Mutating a minibinder against a DUF6884 domain-containing protein

The target is a DUF6884 domain-containing protein from Actinomycetota.

Target sequence: MRIGFVGCVKGKADRPMPAQELYTSSLFIKRRKFVEESCDSWWILSAEHGLVSPHELLAPYDRALKDATRLEKRRWSAQVLEAVALRISPEDGDIAEFHAGKEYRDFGLCSGLLEANWRIENPTEGMRIGGQLQFYARALNHE

Starting binder sequence: QELELLTFRKQFKSFLKYLKAAMKEVTEEFKENGDEEDYKEFKKFIKKIFKKREEKFEEELQKLQ

The two are predicted to dock like this:
Amino acid sequence: MRIGFVGCVKGKADRPMPAQELYTSSLFIKRRKFVEESCDSWWILSAEHGLVSPHELLAPYDRALKDATRLEKRRWSAQVLEAVALRISPEDGDIAEFHAGKEYRDFGLCSGLLEANWRIENPTEGMRIGGQLQFYARALNHE
Amino acid sequence: QELELLTFRKQFKSFLKYLKAAMKEVTEEFKENGDEEDYKEFKKFIKKIFKKREEKFEEELQKLQ
């Protein structure tokens, strides 16, 4: 299976709502639309809550993973790997399609999935925010 | 019920594989670039997660039997 992992960004609604609707930034909305078309299922990577189903009710929060210490990012990554093991069936050859910053990917999450025989894809790797927005705009208008 | 037990054991084995991989990578990185105190704290954190999962595995196994 192809499974999307979408990192949260700043900009949240002002009340509890399904996680897929909580994040209001243009980047998140485009990432959501992309994985809804390209993946069999998708999950949100929350700095506060770890691995989150798109349909879970979440209250707005202010924690940003990019501001966390190296140790905190590694603890967060280990907790997400635990959640993946419990909530996503452990099938060899699954593809993790990442739409998230390095703080979500590089502190154990991607390497842990690789050791578990997942494949990793990062469609926007190496792109700055403007390049990412352009990538999604082209992909979503390619009808 | 046998399918549920098999699924639960598979999930636990998968979790152990993920934890071992995460520990190995972090150990190598900390030896090269990291603070020894951060390494010790991370080890304690991982052991706590593992112990918690072992305890919950035993609880769930009892419920299925």

Nothing here has been tested at the bench: all structures and effects on binding are a model's predictions.

Q: In the starting design, the first incumbent, binder Arg53 forms a salt bridge with target Glu82 and packs against it and Leu86. What does Arg53Thr do in round 1?

A: Predicted affinity falls, and the incumbent stays. The model cannot place the variant reliably. Threonine is short and uncharged, so it probably cannot replace arginine's pairing with the glutamate.

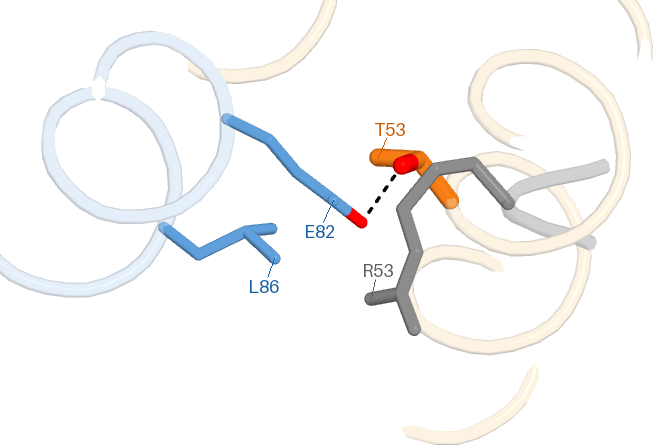
Arg53Thr, with the old side chain in gray, the new one in orange, and target Glu82 and Leu86 in blue. Here and below, any dashes link polar atoms that lie close in one sampled model; the text counts only contacts that most of the models share.

Q: Binder Phe45 rests against target Arg75 and Gln79. How does Phe45Trp fare in round 2?

A: It is predicted to be very damaging and is dropped. No dependable binding arrangement emerges, perhaps because the larger ring does not fit against this target helix.

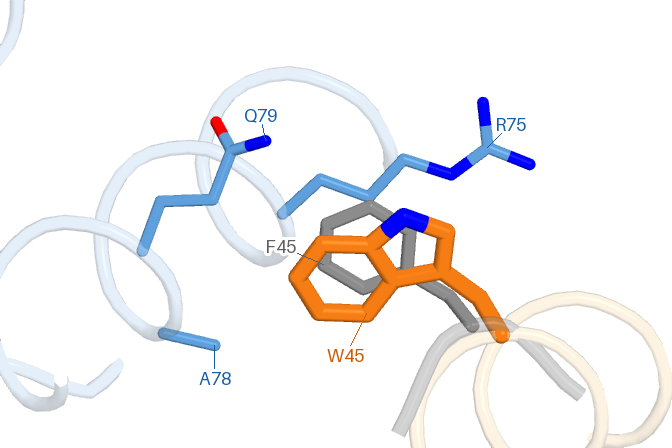
Phe45Trp beside target Arg75, Ala78 and Gln79.

Q: Round 3 tries Phe30Gln, at a position in the binder's first helix with no lasting target contact. What follows?

A: The mutation is predicted to be tolerated, without benefit, so Phe30 stays. Glutamine makes no lasting contact either. Elsewhere, binder Glu41 loses its salt bridge to target Arg75 at no evident cost.

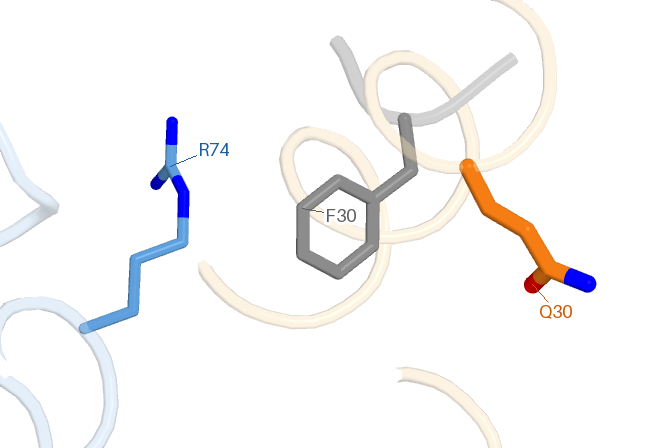
Phe30Gln, shown with target Arg74.

Q: In the incumbent, Glu41 on the second helix pairs with target Arg75. What does Glu41Leu do in round 4?

A: Predicted affinity falls sharply, and Glu41 is kept. The variant's placement is uncertain. Losing a negative charge beside the arginine may contribute, though round 3 suggests that the salt bridge alone is not the explanation.

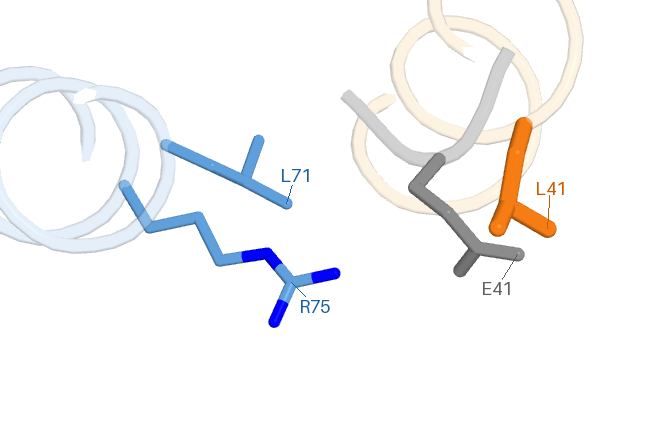
Glu41Leu overlaid on the earlier design's pose, with target Leu71 and Arg75.

Q: Binder Asp38, also on the second helix, touches target Leu71. What comes of Asp38Phe in round 5?

A: Predicted affinity rises sharply, and this variant becomes the incumbent. Phe38 lies against target Arg70, Leu71 and Arg74, where the leucine and the arginines' hydrocarbon stems probably suit a broad ring better than a small carboxylate. Binder Gln11 gains a hydrogen bond to the backbone of target Leu86, binder Asp35 pairs with target Arg70, and binder Glu41 reaches target Leu71. Binder Phe15 loses touch with target Ala85.

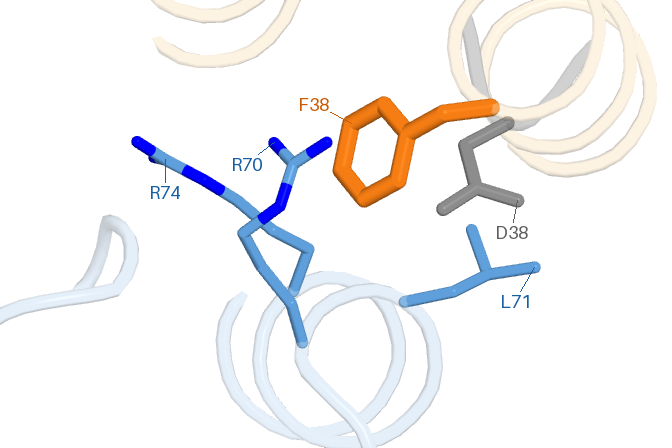
Asp38Phe among target Arg70, Leu71 and Arg74.

Q: Phe15, on the binder's first helix, still leans on target Glu82. How does Phe15Glu fare in round 6?

A: By the model, the variant is much less likely to bind, and it is discarded. It has no reliable pose. Glutamate removes the ring's packing surface and probably repels the target's Glu82.

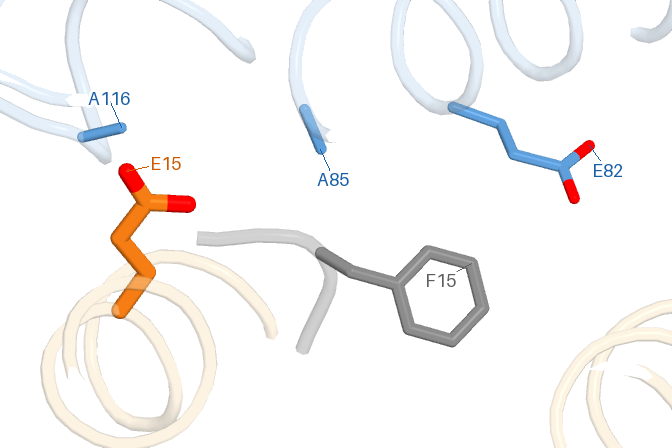
Phe15Glu overlaid on the earlier design's pose, with target Glu82, Ala85 and Ala116.

Q: Glu60, late in the binder's second helix, has no consistent contact with the target. What does Glu60Lys do in round 7?

A: It is predicted to be advantageous and joins the incumbent. Lys60 has no consistent partner either, although binder Phe42 picks up contact with target Ala78. The contacts offer no direct explanation; an effect of overall charge is possible.

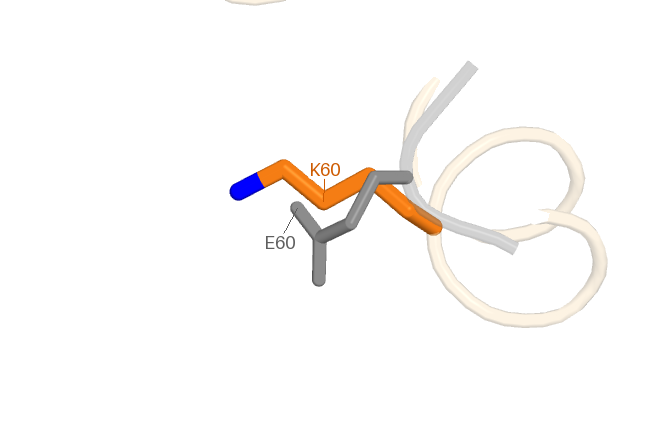
Glu60Lys, with no target residue near enough to draw.

Q: Binder Glu41 now touches target Leu71 as well as pairing with Arg75. What happens with Glu41Asp in round 8?

A: Predicted affinity falls steeply, so the incumbent stands. Asp41 keeps the leucine contact but loses the salt bridge, presumably because it is shorter. That loss may matter in this design, although it was harmless in round 3.

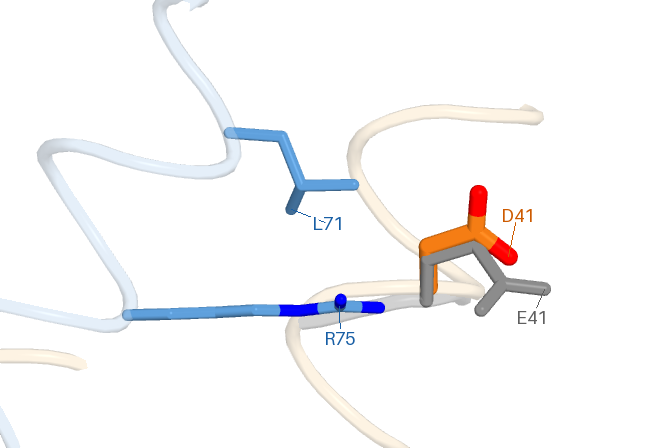
Glu41Asp beside target Leu71 and Arg75.

Q: Binder Phe42 sits against target Leu71, Arg74, Arg75 and Ala78. What is the effect of Phe42Leu in round 9?

A: The mutation is predicted to be severely damaging and is not kept. The model finds no convincing complex. Leucine is hydrophobic too, but probably too small to cover the same stretch of target helix.

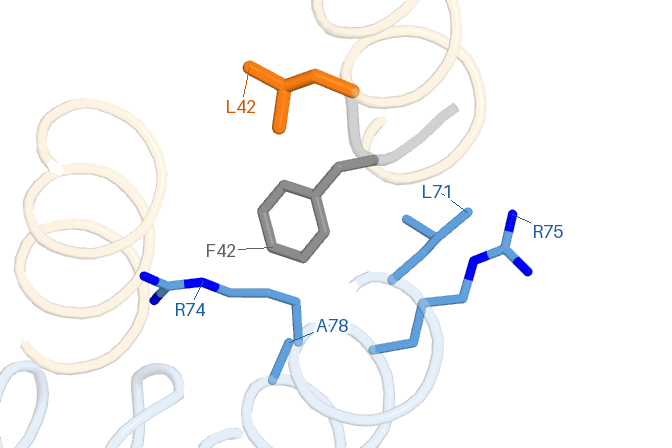
Phe42Leu overlaid on the earlier design's pose, with target Leu71, Arg74, Arg75 and Ala78.

Q: Tyr18, on the binder's first helix, nestles among target Leu81, Val84, Ala85, Gly112, Leu113 and Ala116 and hydrogen-bonds to Trp118. What does Tyr18Leu do in round 10?

A: Binding becomes far less likely, by the model, and Tyr18 stays. Leu18 reaches only target Leu81, Ala85 and Gly112, and the hydrogen bond is gone. This largely nonpolar pocket seems to favor a long aromatic side chain with a polar tip.

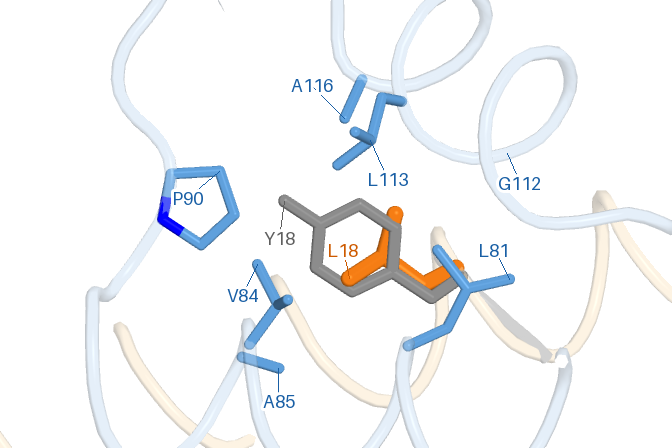
Tyr18Leu with target Leu81, Val84, Ala85, Pro90, Gly112, Leu113 and Ala116.

Q: Ile49, on the binder's second helix, contacts target Glu82. How does Ile49Met fare in round 11?

A: Predicted affinity rises, and the mutation is carried forward. Met49 touches target Ala78 as well as Glu82, so its longer, flexible chain may follow the surface better. Meanwhile, binder Gln11 gains contact with target Ala85, and binder Phe42 gives up target Ala78.

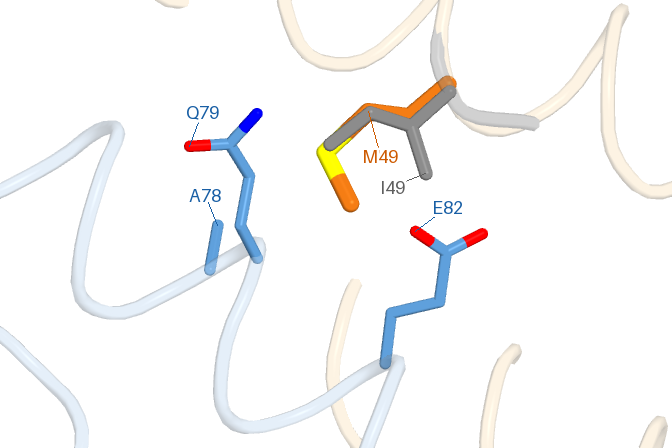
Ile49Met beside target Ala78, Gln79 and Glu82.

Q: Lys24, on the binder's first helix, has no regular partner on the target. What does Lys24Arg bring in round 12?

A: Predicted affinity is about level, and the incumbent is unchanged. Arg24 forms a salt bridge with target Glu115, but such a pair may add little if water competes for both charges.

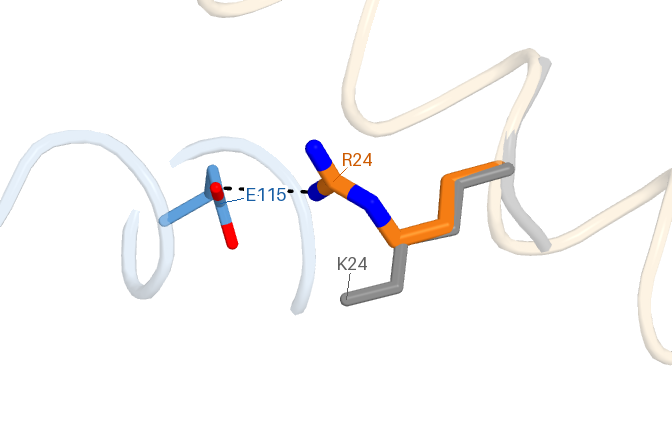
Lys24Arg, shown with target Glu115.

Q: Binder Lys10 lies against Pro90, in a target loop. What follows from Lys10Ala in round 13?

A: It is predicted to be tolerated but is no improvement, so Lys10 remains. Alanine loses the proline contact, while binder Lys24 gains a salt bridge to target Glu115. The lost contact is probably minor, or else offset by the new one.

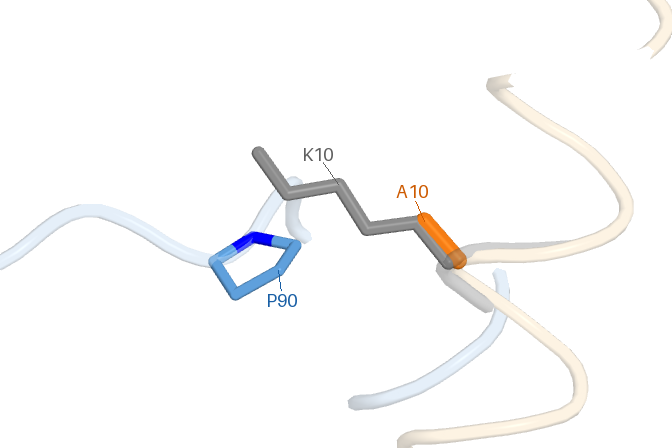
Lys10Ala, shown with target Pro90.

Q: Round 14 tries Glu41Asp on the incumbent that now carries Met49. Binder Glu41 still touches target Leu71 and pairs with Arg75. What is the result?

A: This time predicted affinity hardly moves, and Glu41 is retained. Asp41 again keeps the leucine contact and loses the salt bridge, so these contacts do not explain the difference from round 8. Met49 may make the interface less dependent on this position.

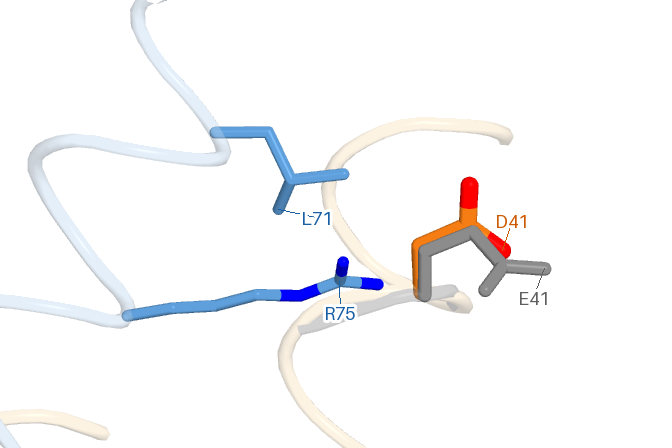
Glu41Asp with target Leu71 and Arg75.

Q: Binder Arg53 pairs with target Glu82 and rests on Leu86. What does Arg53Lys do in round 15?

A: The variant is less likely to bind, by the model, and is set aside. Lys53 keeps the salt bridge and touches both residues, so the contacts leave the decline unexplained. Since threonine also fares worse, arginine's flat, hydrogen-bonding guanidinium group may matter beyond its charge.

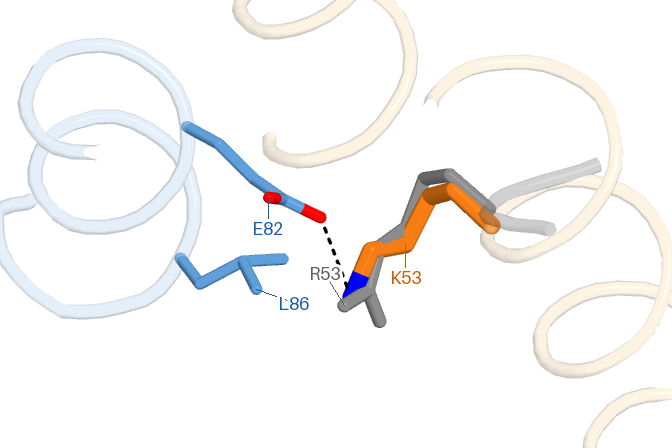
Arg53Lys beside target Glu82 and Leu86.

Q: Binder Phe42 now contacts target Leu71 and Arg74. How does Phe42Leu fare in round 16, with Met49 present?

A: Predicted affinity again falls sharply, and the incumbent holds. The variant cannot be placed with confidence. The ring's size or flat shape appears to matter even when its contacts are less extensive.

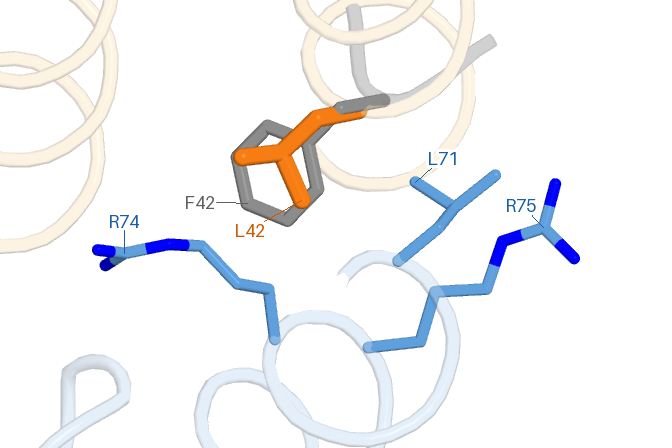
Phe42Leu with target Leu71, Arg74 and Arg75.

The best design overall is the incumbent from round 11, carrying Asp38Phe, Ile49Met and Glu60Lys. Its interface is modelled with confidence, and it is predicted to be far more likely to bind than the starting design.

Final binder sequence: QELELLTFRKQFKSFLKYLKAAMKEVTEEFKENGDEEFYKEFKKFIKKMFKKREEKFEEKLQKLQ

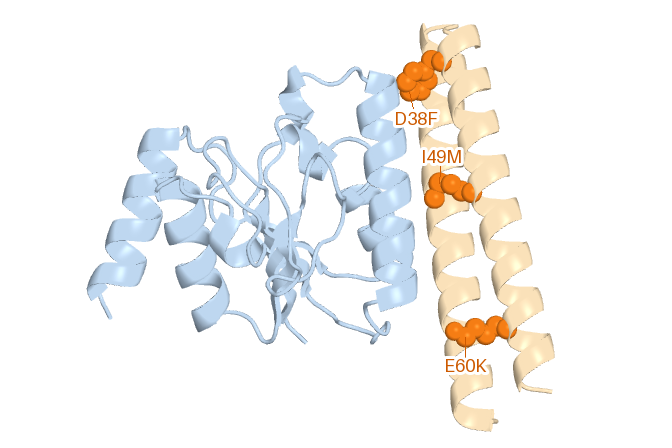
The final complex, with the target in pale blue, the binder in pale orange, and side chains that differ from the start as orange spheres.

The predictions favor a binder that lays well-fitted aromatic side chains against the target's helices. On the binder's first helix, they favor Tyr18 in the pocket around target Leu81, Val84 and Leu113, hydrogen-bonded to Trp118, and Phe15 against target Glu82. On its second helix, they favor Phe38 and Phe42 over target Leu71 and Arg74, Phe45 against target Arg75 and Gln79, and a flexible Met49 reaching target Ala78 and Glu82.

Around this packing, the favored design has complementary charges. Binder Glu25, Glu29, Asp35 and Glu41 face the target's patch of Arg70, Arg74 and Arg75. Of these acids only Glu41 is varied, and glutamate is the safest choice there. Binder Arg53 is the preferred partner for target Glu82, and lysine is favored over glutamate at binder position 60 for unclear reasons. The mutations tried at binder positions 10, 24 and 30 make little predicted difference.

The predictions argue against leucine at binder positions 18, 41 or 42, tryptophan at 45, glutamate at 15, and threonine or lysine at 53. Aspartate at 41 is a risk, since its predicted cost depends on the rest of the binder.